# Mutating a nanobody against methylated-DNA--protein-cysteine methyltransferase

Target, methylated-DNA--protein-cysteine methyltransferase: MKHFYEKVYEITRQVPAGKVTTYGLIARSIGSPQSARMVGWALNAKKAWLDGIPAHRVVNRKGLLTGSKYFPGNSMAELLENEGIEIDNNQIIDLDKHLWDPSQF

Starting nanobody, numbered sequentially rather than by an antibody scheme: EVQLLESGGGEVQPGGSLRLSCAASGFTISSYFMSWYRQAPGKQREWVSIINQGGIILYAESVKGRFTISRDNAKNTLYLQMSSLRAEDTAVYYCARLDDDDDFDPDNTDNDYWGQGTLVTVKP

Here is the predicted structure of the unmutated complex.
Amino acid sequence: MKHFYEKVYEITRQVPAGKVTTYGLIARSIGSPQSARMVGWALNAKKAWLDGIPAHRVVNRKGLLTGSKYFPGNSMAELLENEGIEIDNNQIIDLDKHLWDPSQF
Amino acid sequence: EVQLLESGGGEVQPGGSLRLSCAASGFTISSYFMSWYRQAPGKQREWVSIINQGGIILYAESVKGRFTISRDNAKNTLYLQMSSLRAEDTAVYYCARLDDDDDFDPDNTDNDYWGQGTLVTVKP
């Protein structure tokens, strides 16, 4: 049986460079709707960091980088910008164009 | 009508243990996401642990392996068993009922319900 962390990490690994998903979309895709806050905390865990999980590609439903304070310096925004995603005021410009929905795969 | 009353705080030596309790009234704790937060003097409030309706539990990395969240549905009470306490664990600890809002924003707690807190002091 897979633990909650493992389900979150498996989905997050699939997010392509240049795309993002949301905490809520991951929560729904793993069968735990209303667990978006737990998805966010799971991606803040040391294991995500050690396993190279692309947590920077997960944003809130408005495209805000609400997890950015758990990254050193401004590295969340820098990682996204290096992937061709423009950030303004801690928010993705044109979220819909970059959105990757795990439930469609 | 919703009330959360924390208890169990106090002074403890490093390496010691405490059990915090949060008595809930006005709602059934097993129907909500329940969480512990803490706030050290001069610092922002930080998340400690959460338990969802189905009993899935997460911990902040700084407390994993040392703290255990649990609930007793018959007593409508949430617990935080703390062990191997360190000076950096000194804080006011808050019990929270998290209103369901399909999003993660650690700075937005406007719709959550909070107790008044219980002070834990770990001597230097």

All structures and binding effects described here were predicted by computer, and none was measured at the bench.

## D101V

Binder Asp101, in CDR3, began in a salt bridge with target Arg61. With valine there, the candidate ranked better and became the parent. Val101 lay against target Gln34, and its backbone hydrogen-bonded to those of target Ala36 and Arg37. The gain may have come from how the loop settled, since the new hydrogen bonds ran through its main chain.

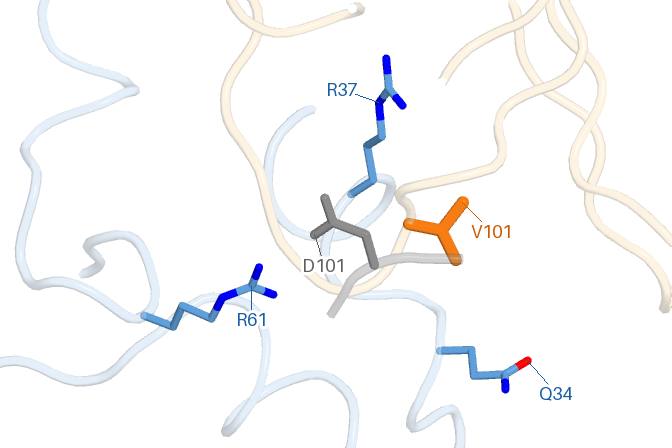
D101V, with the old side chain in gray, the new one in orange, and target Gln34, Arg37 and Arg61 in blue. Only one of the repeated predictions is pictured each time, with dashes for its possible hydrogen bonds; only those that persist from model to model count as bonds in the text.

## V101W

The same valine, resting on target Gln34, was changed to tryptophan. This candidate underperformed badly in silico, and valine stayed. The model could not place the binder reliably, so the contacts offered no explanation, though an indole may have been too bulky here.

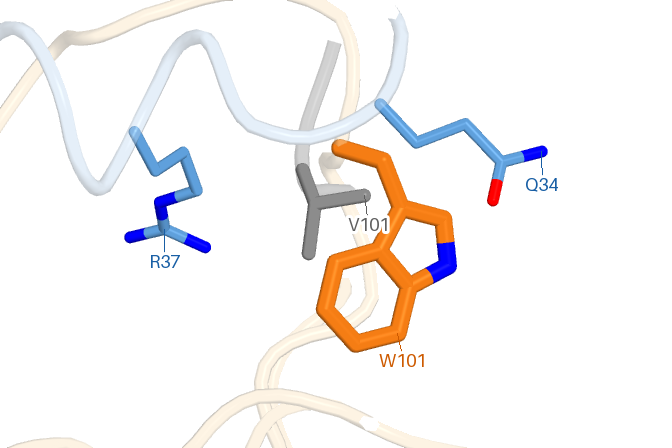
V101W beside target Gln34 and Arg37.

## F33E + L98P

Binder Phe33 in CDR1, which touched target Ser35 and Met38, became glutamate, while Leu98 in CDR3, which touched target Arg37, became proline. The pair came out ahead in the prediction and was carried forward. Glu33 kept only the Ser35 contact, and Pro98 stayed on Arg37. Binder Asn52 gained a hydrogen bond to target Ser35, while Val101 traded its backbone pairing for contact with target Arg61. Proline may have stiffened the base of CDR3, and an acid may have suited the nearby arginine, but neither mutation was tested alone.

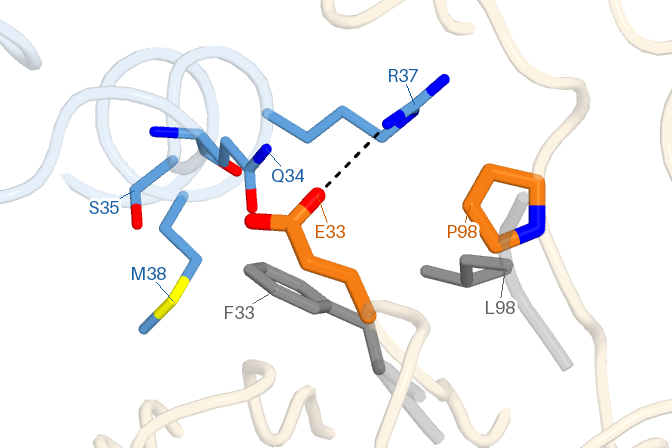
F33E + L98P with target Gln34, Ser35, Arg37 and Met38.

## E33Y + D99Q

Tyrosine replaced binder Glu33, next to target Ser35, and glutamine replaced CDR3 Asp99, a salt-bridge partner of target Arg37. By the model, this candidate was far less likely to bind, and it was dropped. Tyr33 hydrogen-bonded to target Gln34 and Ser35 and reached Met38, whereas Gln99 only grazed Arg37. Removing two acids near that arginine may have outweighed the new bonds.

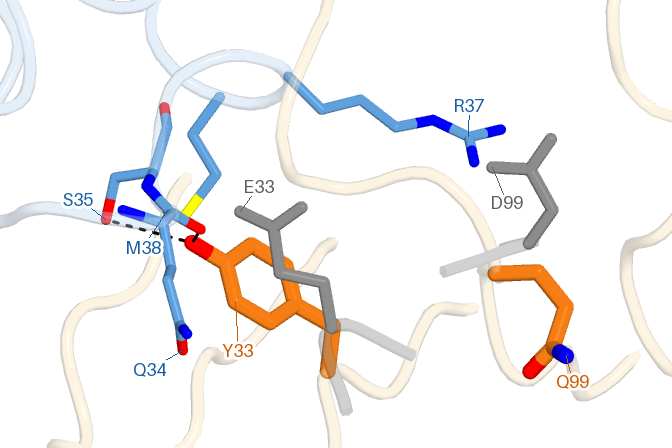
E33Y + D99Q with target Gln34, Ser35, Arg37 and Met38.

## F104R + D107R

Two CDR3 residues became arginine. Phe104 had nestled among target Tyr23, Arg37, Gly40, Trp41 and Asn44, and Asp107 had formed a salt bridge with target Lys69. The result ranked far worse than the parent, which was retained. The binder shifted, leaving Arg104 with only marginal contacts, while Arg107 reached target Tyr23, Gly40, Trp41 and Tyr70. An arginine thus occupied part of the ring's old site, probably as a poor substitute, although the two effects could not be separated here.

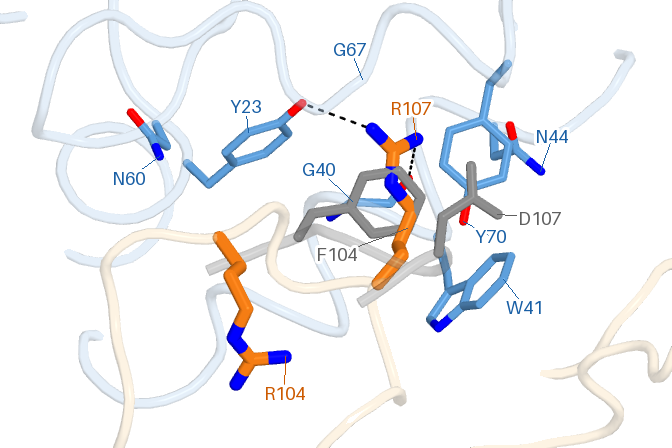
F104R + D107R, with the old binder laid onto the new pose, near target Tyr23, Gly40, Trp41, Asn44 and Tyr70.

## D99I

Binder Asp99, still paired with target Arg37, was mutated to isoleucine. The ranking hardly moved, and the parent stood. Ile99 made little contact with Arg37, but binder Asp100 picked up a salt bridge to target Arg61, perhaps in compensation. The Asp99 bridge therefore looked dispensable, which cast suspicion on Tyr33 in the earlier pair without proving it responsible.

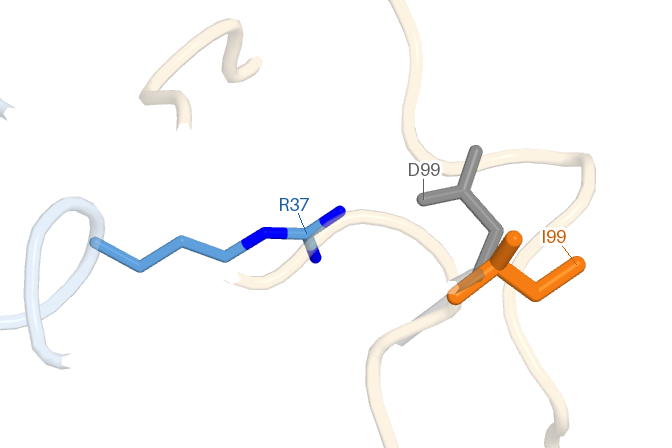
D99I beside target Arg37.

## V101E

Binder Val101, now lying against target Arg61 with its backbone hydrogen-bonded to target Arg37, became glutamate. The candidate came out level with the parent and was not adopted. Glu101 preserved both contacts and added a salt bridge to Arg61. That ion pair may have repaid little more than the cost of stripping water from the charges.

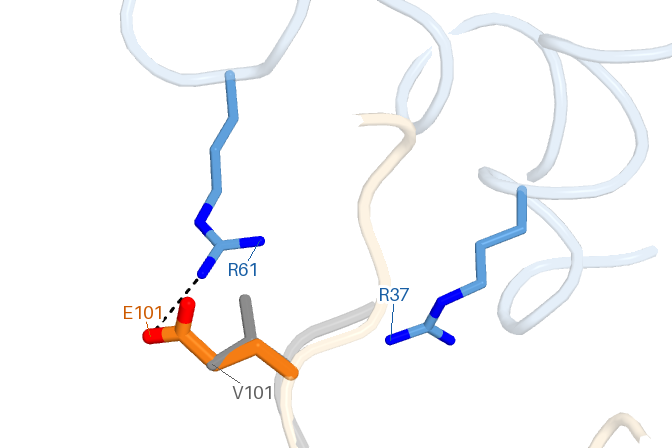
V101E with target Arg37 and Arg61.

## D103Y

Tyrosine was substituted for CDR3 Asp103, which hydrogen-bonded to target Asn60 and the backbone of Arg61 and also formed a salt bridge with that arginine. The candidate fell far behind in the prediction and was discarded. No dependable binding geometry emerged. Plausibly, the short carboxylate fitted a polar site where a large ring could not reproduce its hydrogen bonds.

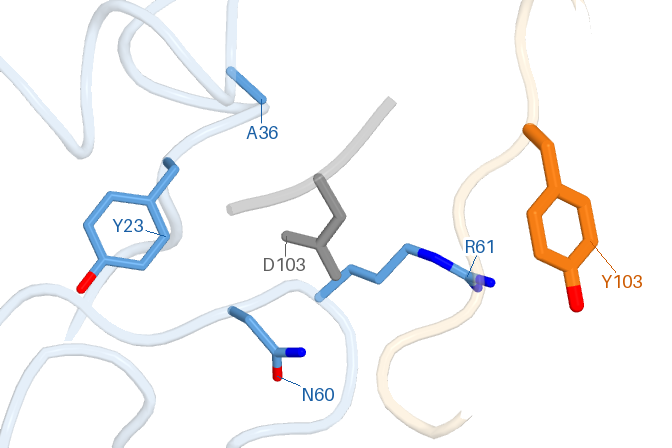
D103Y, laid onto the parent's pose, with target Tyr23, Ala36, Asn60 and Arg61.

## P106V

CDR3 Pro106, which leaned on target Trp41, was changed to valine. This ranked worse, so proline remained. Val106 lost the tryptophan and merely brushed target Thr66, and binder Asp103 lost its hydrogen bond to target Asn60. The proline probably supplied both a nonpolar contact and a loop shape that positioned its neighbors.

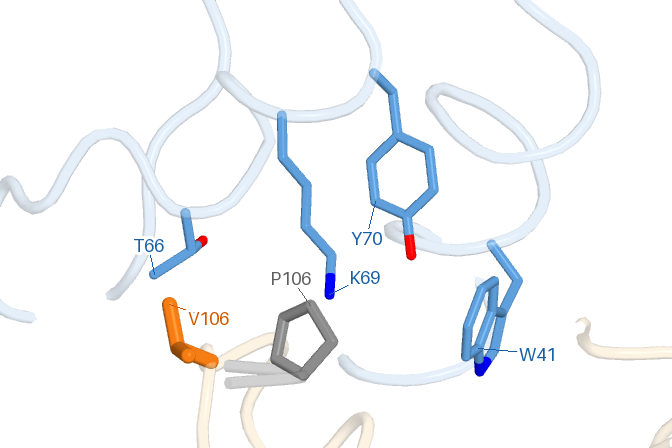
P106V with target Trp41, Thr66, Lys69 and Tyr70.

## F104R

Binder Phe104, seated by target Tyr23, Gly40 and Trp41, was next changed to arginine on its own. It underperformed the parent by a wide margin in silico and was set aside. The binder moved again, and Arg104 only skimmed target Ala36 and Arg37. This mutation alone was thus enough for a large loss, probably because it removed the ring's packing and brought a positive charge close to Arg37.

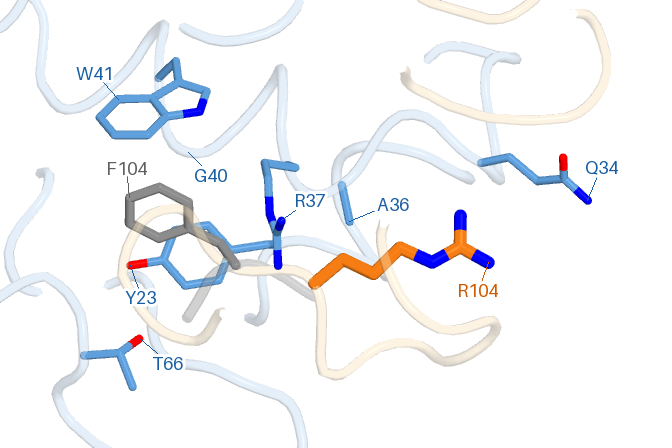
F104R with target residues including Tyr23, Ala36, Arg37, Gly40 and Trp41.

## E33R + D102K

Two binder charges were reversed. Glu33 had touched target Ser35, while CDR3 Asp102 had contacted target Gln34 and hydrogen-bonded to the backbone of target Ala36. The model rated the candidate much less likely to bind, leaving the parent in place. It gave no trustworthy complex to inspect. Repulsion from target Arg37 was a reasonable guess, but either mutation, or both, could have caused the loss.

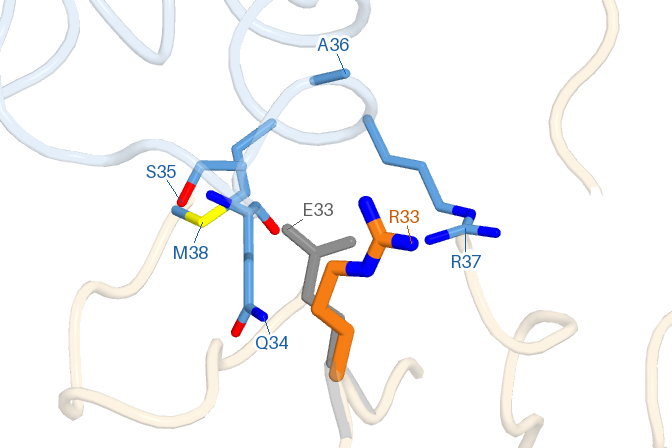
E33R, with the variant laid onto the parent's pose, beside target Gln34, Ser35, Ala36, Arg37 and Met38.

## N108D

CDR3 Asn108, which had no persistent contact with the target, became aspartate. The prediction was essentially unchanged, and asparagine was kept. Asp108 found no steady partner either, suggesting that extra negative charge did little away from the contact surface.

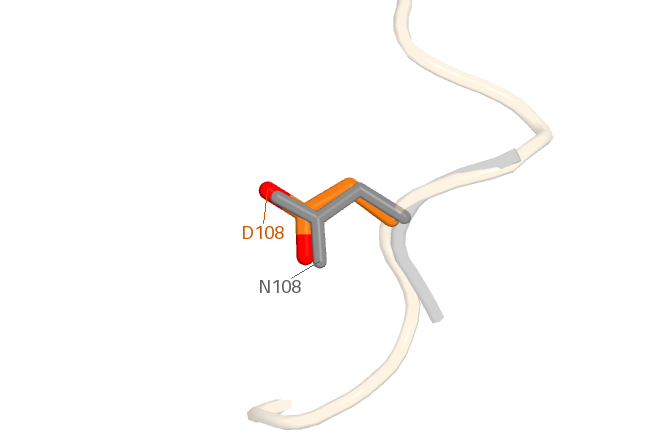
N108D, with no target residue near enough to be drawn.

## I57L

Ile57 in CDR2, only in glancing contact with target Met38, was swapped for leucine. Candidate and parent ranked about equally, so the parent stayed. Leu57 had no lasting contact with the target, and exchanging similar nonpolar side chains at the rim apparently mattered little.

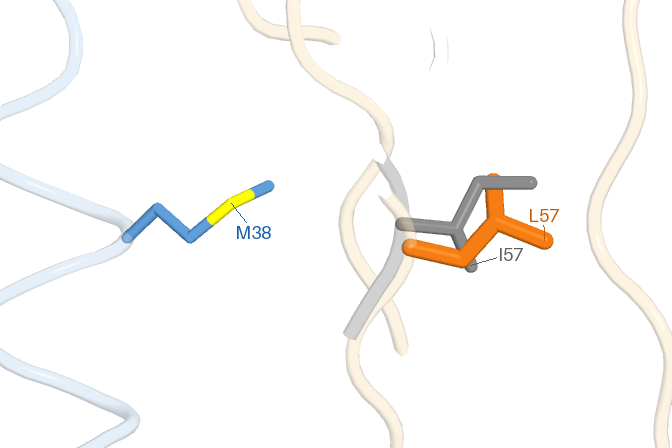
I57L near target Met38.

## I57T

The same binder isoleucine, at the edge of target Met38, was then changed to threonine. This candidate outperformed the parent in silico and replaced it. Thr57 still scarcely reached Met38. Elsewhere, binder Glu33 gained a hydrogen bond to the backbone of target Arg37, and binder Asp103 lost its salt bridge to target Arg61. These contacts did not clearly explain the gain, though a smaller, polar residue may have suited this peripheral position.

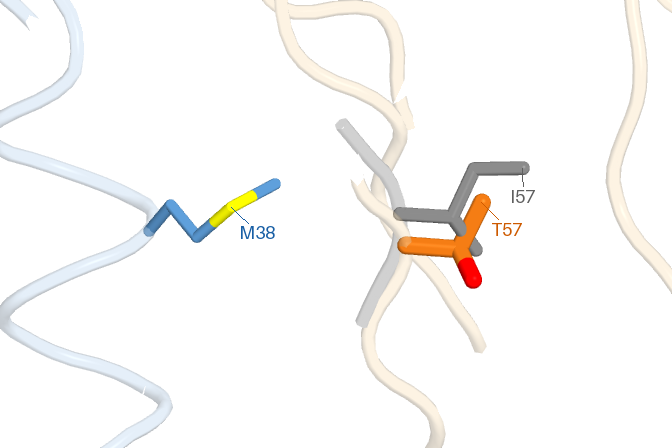
I57T near target Met38.

## F104V

Valine took the place of binder Phe104 in the site lined by target Tyr23, Arg37, Gly40, Trp41 and Asn44. The prediction put it far behind the new parent, and it was not kept. Val104 held on to Arg37 alone, and the binder shifted so that its Pro106 met target Tyr23 and Gly40. With both valine and arginine faring poorly, the site appeared to need a large, flat, nonpolar group.

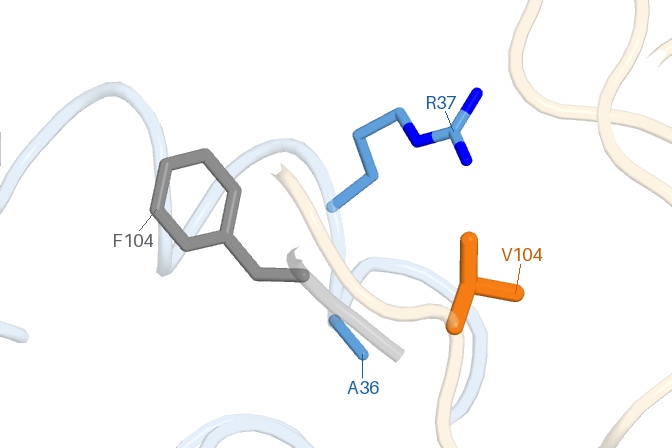
F104V, with the old binder laid onto the new pose, beside target Ala36 and Arg37.

## L58F

CDR2 Leu58, which lay across target Met38, Trp41 and Ala42, was enlarged to phenylalanine. The candidate ranked worse, and leucine was retained. Phe58 kept those contacts and also reached target Lys46. Meanwhile, binder Glu33 gained a salt bridge to target Arg37 but lost its hydrogen bonds to the backbone of Arg37 and Met38. The larger ring may have nudged the binder out of its preferred fit on this helix.

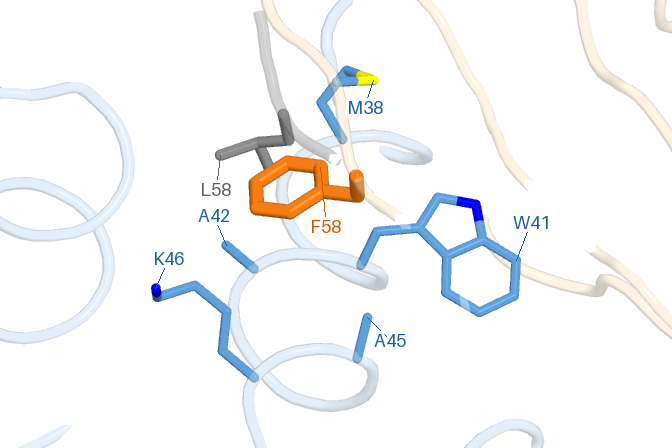
L58F with target Met38, Trp41, Ala42, Ala45 and Lys46.

## The final design: F33E + I57T + L98P + D101V

The best design overall was the I57T candidate: EVQLLESGGGEVQPGGSLRLSCAASGFTISSYEMSWYRQAPGKQREWVSIINQGGITLYAESVKGRFTISRDNAKNTLYLQMSSLRAEDTAVYYCARPDDVDDFDPDNTDNDYWGQGTLVTVKP

It ranked far better than the starting nanobody, and its interface was predicted with confidence.

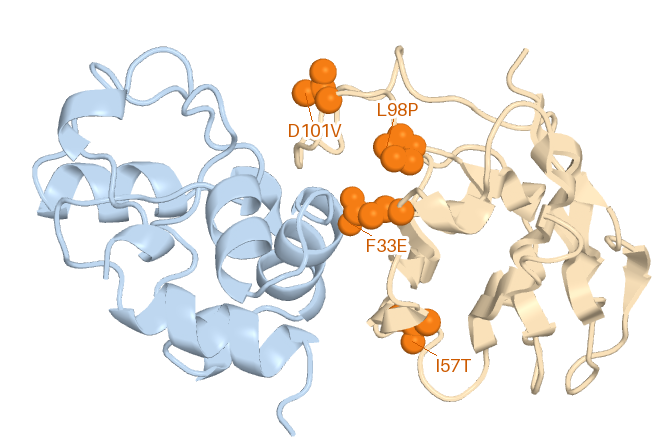
The final complex, with the target in pale blue, the binder in pale orange, and the side chains changed by F33E + I57T + L98P + D101V as orange spheres.

## What the predictions favored

The modelled interface centered on CDR3. The predictions favored an aromatic ring at binder position 104, against target Tyr23, Gly40 and Trp41, a short hydrogen-bonding acid at 103 for target Asn60 and Arg61, and proline at 106 on Trp41. At binder position 101, valine beat aspartate, and glutamate later did about as well as valine.

Along the target helix bearing Met38 and Trp41, binder Trp47, Ile50, Ile56 and Leu58 supplied nonpolar contacts. Of these, only position 58 was varied, and leucine was preferred to phenylalanine. Binder Glu33 and Pro98 were favored as a pair beside target Arg37, and threonine was favored at 57 for reasons that remained unclear.

The predictions argued against bulky rings at binder positions 101 and 103, and against giving up Phe104 or Pro106. Every candidate that added positive residues near this basic surface ranked far worse, although each also removed existing contacts. Added acids and salt bridges brought no reliable predicted gain, and the fit of the loop seemed to matter more.